# Fitting a nanobody to a bacterial DUF3303 protein

A tryptophan sits in a loop between a helix and a strand of our target, a bacterial DUF3303 domain-containing protein, with phenylalanines nearby on either side in the sequence. The binder is a 121-residue nanobody.

Target: MKYVVTWRERPTGSAAEYEAAQKRVLDVFSDWQMPESLTFHQFVVRLGEFGGYAVIDTDEPADLQYLTTVFAAFTFTVEPVMDVVDAVAAEMRGIQYRDAR

Starting nanobody: QVQLQESGGGLEQPGGSLRLSCATSGVDFDNNKLGWYRQAPGKQRELVATFILRGIIKYADFVEGRFTISRDNAKNTVYLQMNGLRPEDTAVYYCHAFGAGLGTGEIRSYWGQGTQVTVSS

Predicted starting complex, target first:
């Protein structure tokens, strides 16, 4: 199943705290063992900030909970999504049911 | 298709040396996180050394300057030179890549089958 994962830095009070958070995150990432269930279709950062977007496919959504826990310096939103072609197919089934009534 | 093939493991005495090799294919070699993990019996797999991005290298603290990671871009091969071997270095050593496979846009974790390193007491 496909998810849009958005992450954003937790608010901090100073440039020194921001830099410390960046260093800690990069250190965690350097030895983190990404679960094999996760495939990233997109993995990008927002320019000028310590946050970004990922489009992740997985059949093990618990591994997303694990990922968001490992990278505790961020806040996350995780939104289930589907490819537009599949969404349209599902919509057409609903339309056909209504039209047949 | 991504393939990672480790070699160079074996039996060694304390204080000895081994050089591990990981031949890669199907990997965007220059743009992956690429390196070595190990797993001893009954323990979790742990980082040994890795290239993160664009030549940035991270070593685990227990390496203590004894191991050196290197790469040969012409051969798409990453190496781990292991010196000053200790009995606690006994483990299966795995090549690991994180990044895109060639011909896809998909970013994934890839693992080799592992090579056994045994240091006698």
């Amino acid at each position: 199943m496909k998810y849009v994962v958005t992450w954003r830095e937790r608010p901090t009070g100073s440039a020194a705290e921001y830099e410390a958070a960046q260093k800690r995150v990069l250190d965690v990432f350097s030895d983190w063992q990404m679960p094999e269930s996760l495939t990233f279709h997109q993995f990008v950062v927002r320019l000028g900030e310590f946050g970004g977007y990922a489009v992740i496919d997985t059949d093990e959504p618990a591994d997303l909970q694990y990922l968001t826990t490992v990278f505790a310096a961020f806040t996350f939103t995780v939104e289930p999504v589907m490819d537009v072609v599949d969404a349209v197919a599902a919509e057409m089934r609903g339309i056909q049911y209504r039209d047949a009534r | 298709q991504v393939q990672l093939q480790e070699s160079g493991g074996g039996l060694e005495q304390p204080g000895g040396s081994l050089r591990l090799s990981c031949a890669t294919s199907g990997v965007d070699f220059d743009n992956n996180k690429l390196g070595w993990y190990r797993q001893a019996p009954g323990k979790q797999r742990e980082l040994v050394a890795t290239f993160i991005l664009r030549g940035i290298i991270k070593y685990a603290d227990f390496v203590e300057g004894r191991f050196t990671i290197s790469r040969d871009n012409a051969k798409n091969t990453v190496y781990l030179q292991m010196n000053g071997l200790r009995p606690e270095d006994t483990a299966v050593y795995y090549c690991h890549a994180f990044g895109a496979g060639l011909g896809t846009g998909e970013i994934r974790s890839y693992w080799g089958q592992g090579t056994q390193v045994t240091v006698s007491s």

Nothing here is measured: structures are predicted, and each effect on binding is computed from them. Numbering runs sequentially along each chain, not by an antibody scheme. Every swap is in the nanobody, and each design is built on, and compared with, the best design so far.

## 1. Thr50→Tyr, Phe98→Asp, Arg108→Tyr

Thr50 lies in CDR2, the others in CDR3. The starting nanobody has no reliable placement on the target, so their contacts are unknown. Computed binding goes down. This design is not reliably placed either, leaving no contacts to explain the drop.

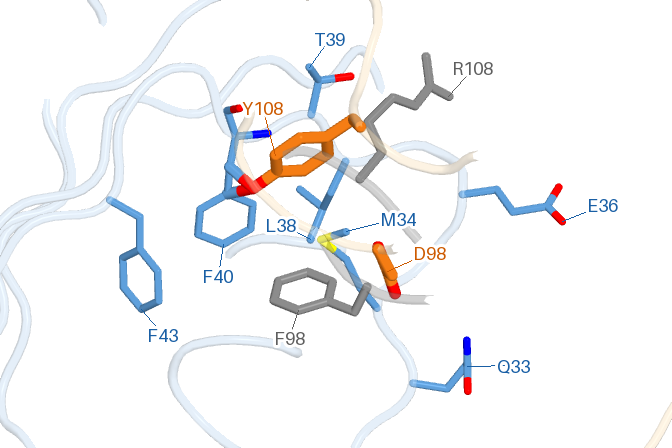
Arg108→Tyr and Phe98→Asp near target Met34, Phe40 and Phe43, with old side chains gray, new ones orange and target residues blue. The close-ups each come from a single predicted structure, whose polar contacts are dashed; the text counts only contacts that most of the models share.

## 2. Phe98→Ile, Ile107→Leu, Arg108→Tyr

All three are CDR3 positions without known partners. The combination is computed to be unfavorable. It removes a positive charge and reshapes two hydrophobic side chains, but the docking stays uncertain.

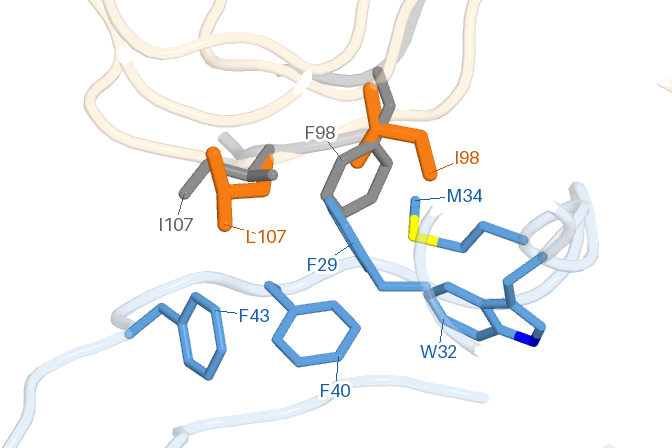
Ile107→Leu and Phe98→Ile near target Phe29, Phe40 and Phe43.

## 3. Lys33→Asn, Thr50→Ala, Ser109→Asp

One swap falls in each of CDR1, CDR2 and CDR3, again with no established contacts. Computed binding goes down, and no trustworthy complex emerges to say why.

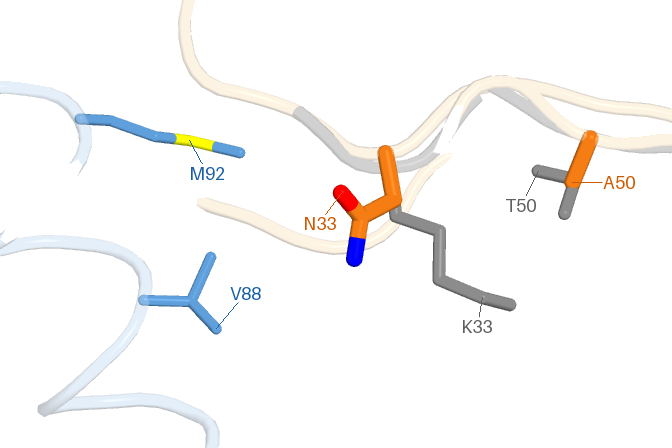
Lys33→Asn and Thr50→Ala near target Val88 and Met92, with the old binder laid onto the new pose.

## 4. Ile52→Leu, Lys58→Gln, Glu106→Gly

Two CDR2 residues and one in CDR3 change, their partners unknown. Together the swaps are computed to be unfavorable. Two charges disappear, but the placement is too doubtful to interpret.

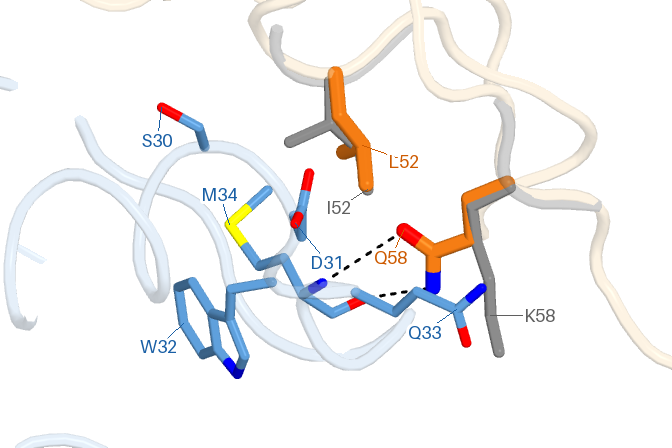
Lys58→Gln and Ile52→Leu near target Ser30 to Met34, with the old binder laid onto the new pose.

## 5. Ile107→Thr, Ser109→Gly

Both CDR3 side chains shrink, and neither has a known contact. Computed binding again goes down, with the binding position unresolved.

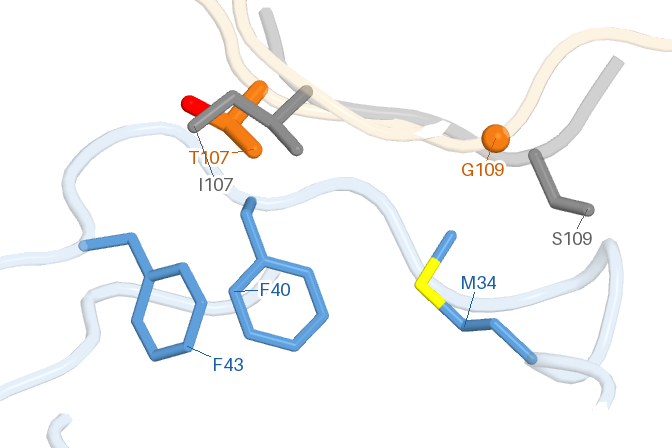
Ile107→Thr and Ser109→Gly near target Met34, Phe40 and Phe43.

## 6. Lys33→Glu, Lys58→His, Phe98→Val

Two lysines and an aromatic ring, none with assigned partners, are replaced. The result is computed to be unfavorable and yields no dependable complex. The starting nanobody remains the best design so far.

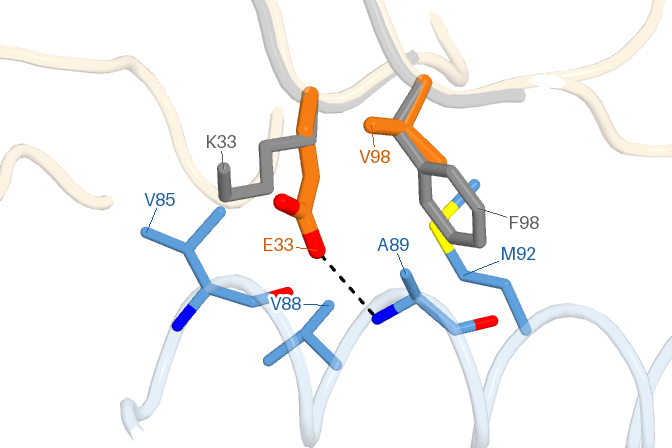
Lys33→Glu and Phe98→Val near target Val85, Val88 and Met92, with the old binder laid onto the new pose.

## 7. Asn32→Tyr, Glu106→Asp

Asn32 in CDR1 and Glu106 in CDR3 have no known contacts. Computed binding goes up sharply, and both swaps are carried forward.

The nanobody now has a credible placement. Tyr32 rests against target Phe43, while Asp106 lies against target Thr39 and hydrogen-bonds to target His41. A ring suits an aromatic partner, and the shorter acid may hold its carboxylate better near the histidine. Either swap, or both, could be responsible.

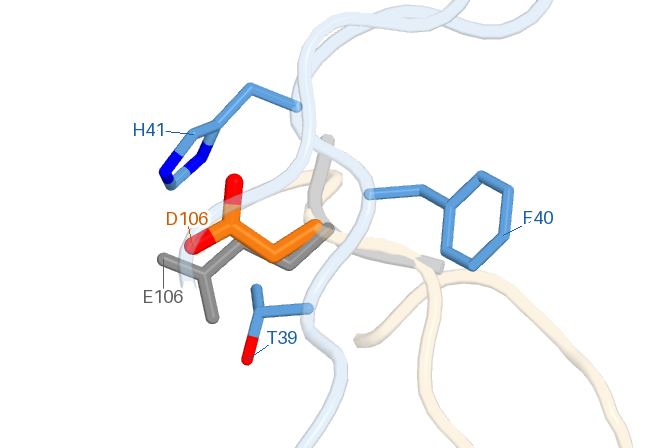
Glu106→Asp beside target Thr39, Phe40 and His41.

## 8. Leu53→Trp, Ile107→Val

Leu53 in CDR2 only grazes target Leu26. Ile107 leans on target Phe40, and their backbones share a hydrogen bond. This pair is computed to be strongly unfavorable. The reliable placement is lost, perhaps because tryptophan is too bulky or valine too short.

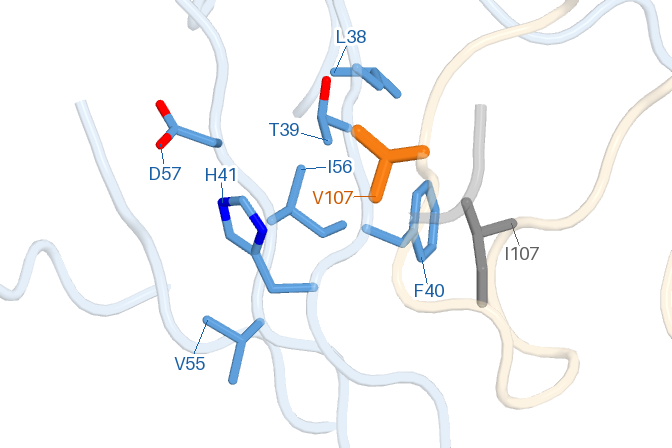
Ile107→Val near target Leu38 to His41, with the variant laid onto the earlier design's pose.

## 9. Asp28→Ser, Gly99→Ala, Ile107→Leu

Asp28 in CDR1 and Gly99 in CDR3 make no lasting target contact, while Ile107 has its backbone bond and packing with target Phe40. Computed binding goes up, making this the best design so far.

Leu107 keeps both interactions and also reaches target Phe43, plausibly because it branches farther from the backbone. Ser28 and Ala99 make no steady contact, though they could influence loop shape. Elsewhere, nanobody Thr50 meets target Ser30, and nanobody Asp106 packs against target His41. Leu107 also appeared in the unfavorable design 2, so its company seems to matter.

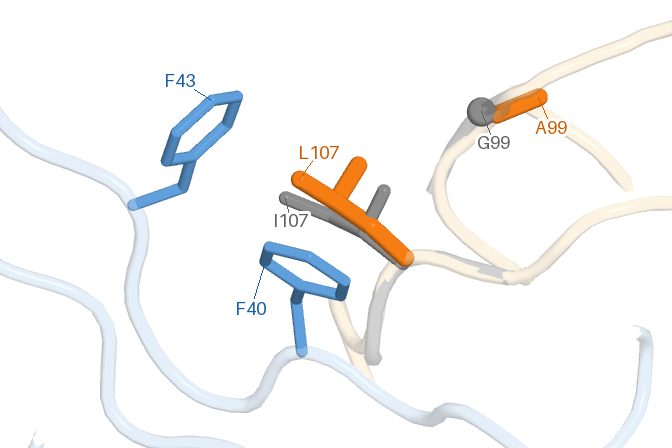
Ile107→Leu and Gly99→Ala with target Phe40 and Phe43.

## 10. Leu53→Phe, Arg54→Gly, Leu102→Ala

Leu53 just brushes target Leu26; Arg54 in CDR2 and Leu102 in CDR3 have no steady partners. The trio is computed to be favorable and is carried forward.

Phe53 settles against target Leu26 and Phe29, while Gly54 and Ala102 gain no contacts. Better coverage of the helix's hydrophobic face is the likeliest explanation, although no design tests this swap alone. Nanobody Asp106 loses its packing against target His41 but keeps the hydrogen bond.

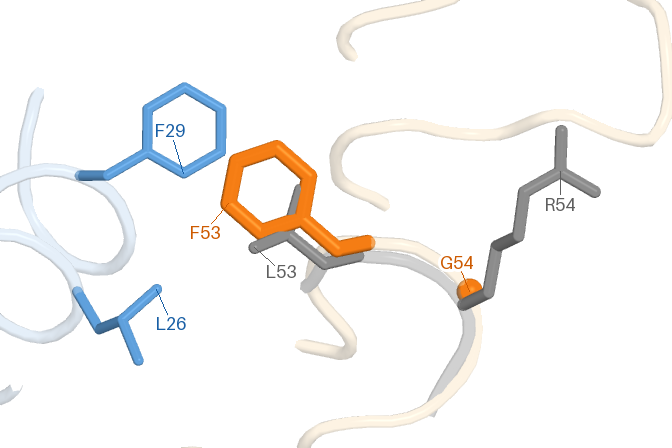
Leu53→Phe and Arg54→Gly with target Leu26 and Phe29.

## 11. Phe53→Leu, Phe98→Tyr, Leu107→Met

Phe53 covers target Leu26 and Phe29. Phe98 nestles among target Phe29, Met34, Phe40 and Phe43, and Leu107 shares the last two. Computed binding goes down steeply.

Met107 preserves leucine's contacts, but Leu53 misses target Leu26. Tyr98 hydrogen-bonds to the backbone of target Trp32 and Met34 while losing target Phe40 and Phe43. Nanobody Tyr37, Arg45 and Leu47 also lose framework contacts. The hydroxyl may pull the ring out of its hydrophobic seat, costing more than the new bonds repay.

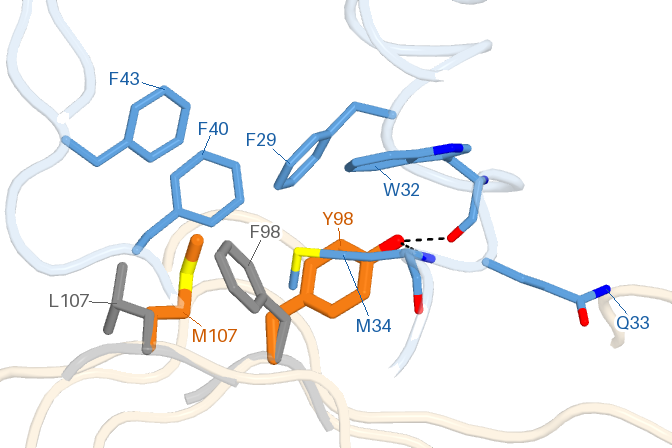
Phe98→Tyr and Leu107→Met among target Phe29, Trp32, Met34, Phe40 and Phe43.

## 12. Lys33→His, Phe53→Leu, Gly105→Ser

Lys33 lies against target Ser30 and hydrogen-bonds to the backbone of target Phe29, Ser30 and Trp32. Phe53 covers target Leu26 and Phe29, and Gly105 in CDR3 skims target Phe40. These swaps are computed to be very unfavorable, and the docking becomes uncertain.

Leu53 was compatible with a stable placement earlier, so suspicion falls mainly on His33. Lysine's flexible, charged tip suits the carbonyls exposed at a helix end, and histidine probably cannot reach them all.

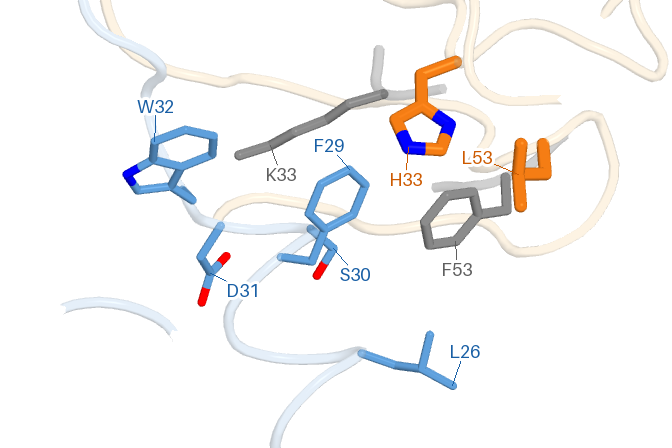
Lys33→His and Phe53→Leu near target Leu26, Phe29, Ser30 and Trp32.

## 13. Ala102→Ile, Gly105→Pro

Ala102 has no steady partner, and Gly105 only skims target Phe40. Computed binding is essentially unchanged, and the swaps are not kept. Ile102 and Pro105 engage the target as little as their predecessors, suggesting a tolerant stretch of CDR3.

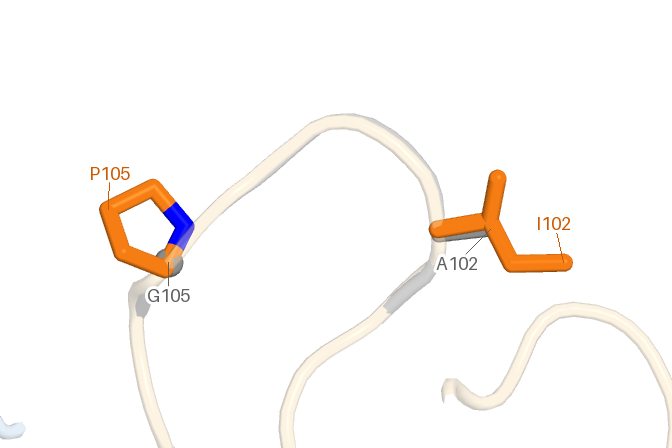
Gly105→Pro and Ala102→Ile, with no target residue close enough to draw.

## 14. Tyr32→Trp, Phe98→Arg

Tyr32 rests on target Phe43, and Phe98 sits among target Phe29, Met34, Phe40 and Phe43. Computed binding goes down heavily, and no dependable placement survives. Burying arginine's charge in that hydrophobic cluster is probably costly, though tryptophan's bulk could contribute.

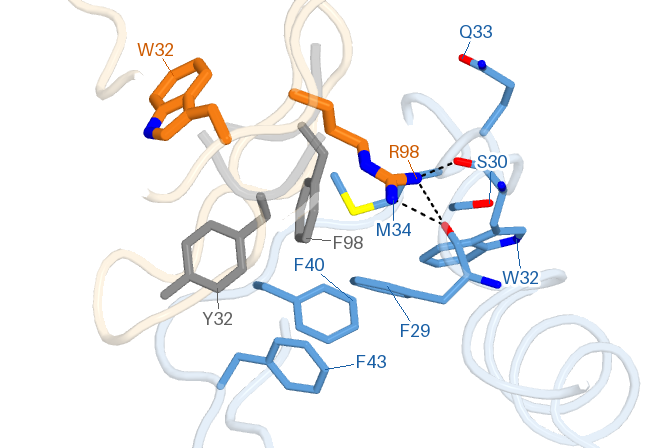
Phe98→Arg and Tyr32→Trp near target Phe29, Met34, Phe40 and Phe43.

## 15. Arg108→Glu, Ser109→Asn

Arg108 hydrogen-bonds to target Thr39, and Ser109 to the backbone of target Met34; each also packs against its partner. The pair is computed to be markedly unfavorable.

Both new residues keep the packing but lose the hydrogen bonds. Nanobody Trp111 parts from target Gln33 and Glu36, and nanobody Tyr37 loses a bond to target Ser30. Polarity alone seems insufficient without the appropriate geometry, and Glu108 may also be repelled by target Glu36.

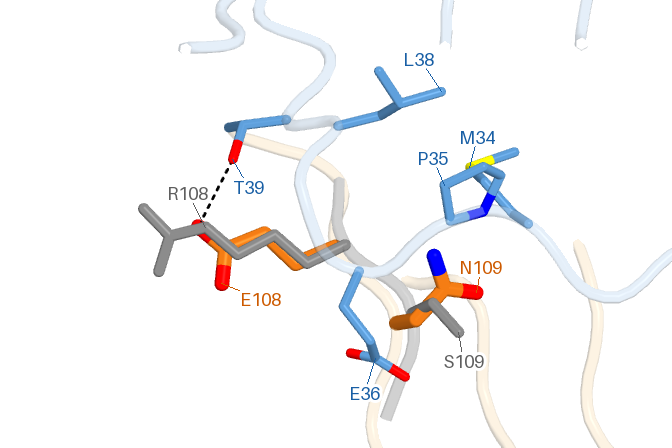
Ser109→Asn and Arg108→Glu beside target Met34, Glu36 and Thr39.

## 16. Tyr32→Phe, Phe53→Asp, Phe98→Leu

Tyr32 contacts target Phe43, Phe53 covers target Leu26 and Phe29, and Phe98 fills the hydrophobic cluster. Computed binding goes down.

Phe32 keeps target Phe43 and adds target Phe29, but Asp53 makes no steady contact and Leu98 no longer reaches target Phe40 or Phe43. Three nanobody contacts with target Ser30 also vanish. Lost hydrophobic coverage probably outweighs anything gained at position 32.

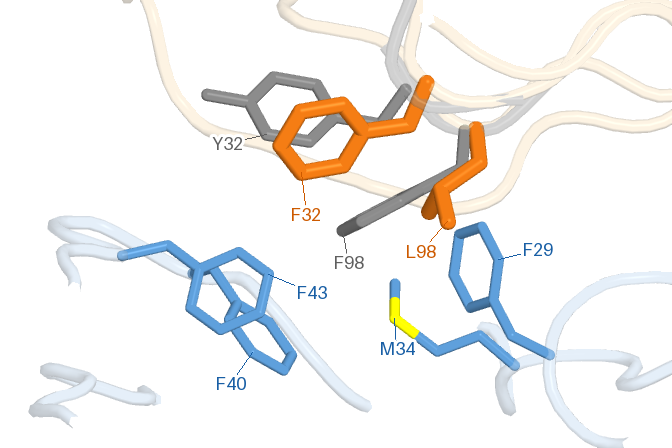
Phe98→Leu and Tyr32→Phe among target Phe29, Met34, Phe40 and Phe43.

## 17. Tyr32→Met, Lys33→Thr, Arg108→Gln

Tyr32 leans on target Phe43, Lys33 bonds to the backbone at the target helix's end, and Arg108 bonds to target Thr39. This combination is computed to be highly unfavorable.

Met32 and Gln108 preserve their predecessors' contacts. Thr33 touches target Phe29 but makes none of lysine's hydrogen bonds, and nanobody Tyr37 and Ser109 lose bonds to the target backbone too. As in design 12, losing the lysine is the likeliest cause.

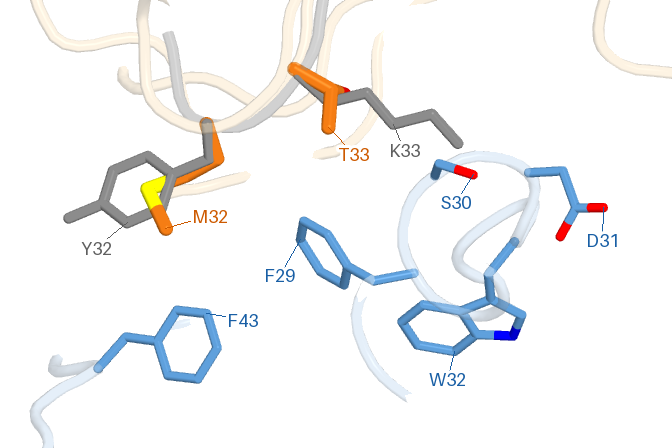
Lys33→Thr and Tyr32→Met near target Phe29, Ser30, Trp32 and Phe43.

## What this target wants

Design 10, carrying the swaps of designs 7, 9 and 10, is the overall best. Its computed binding is far above the start's, and its interface is predicted with confidence.

Final nanobody: QVQLQESGGGLEQPGGSLRLSCATSGVSFDNYKLGWYRQAPGKQRELVATFIFGGIIKYADFVEGRFTISRDNAKNTVYLQMNGLRPEDTAVYYCHAFAAGAGTGDLRSYWGQGTQVTVSS

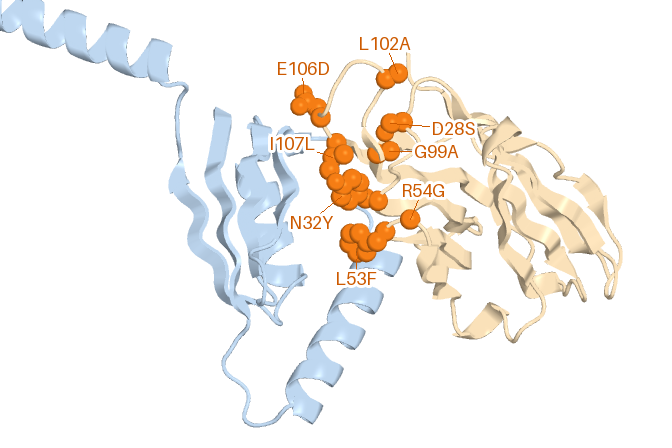
The whole final complex, with the target pale blue, the binder pale orange and side chains that differ from the start as orange spheres.

The predictions favor hydrophobic coverage of target Phe29, Met34, Phe40 and Phe43, with nanobody Phe98 at the center and Tyr32 and Leu107 alongside. Nanobody Ile52 and Phe53 extend that coverage to target Leu26.

They also favor well-placed polar groups. Nanobody Lys33 and framework Tyr37 bond to the backbone around target Ser30 and Trp32, and nanobody Lys58 forms a salt bridge with target Asp27. In CDR3, Asp106 bonds to target His41, the Leu107 backbone to target Phe40, Arg108 to target Thr39 and Ser109 to target Met34. Framework Arg45, Leu47 and Trp111 add packing along the target's helix end and loop.

Since swaps always came in groups, the warnings are inferences. The predictions argue against replacing nanobody Phe98 or Lys33, putting an acid or a very large ring at 53, shortening 107, or giving up the hydrogen bonds at 108 and 109. Nanobody positions 102 and 105 appear to leave room for variation.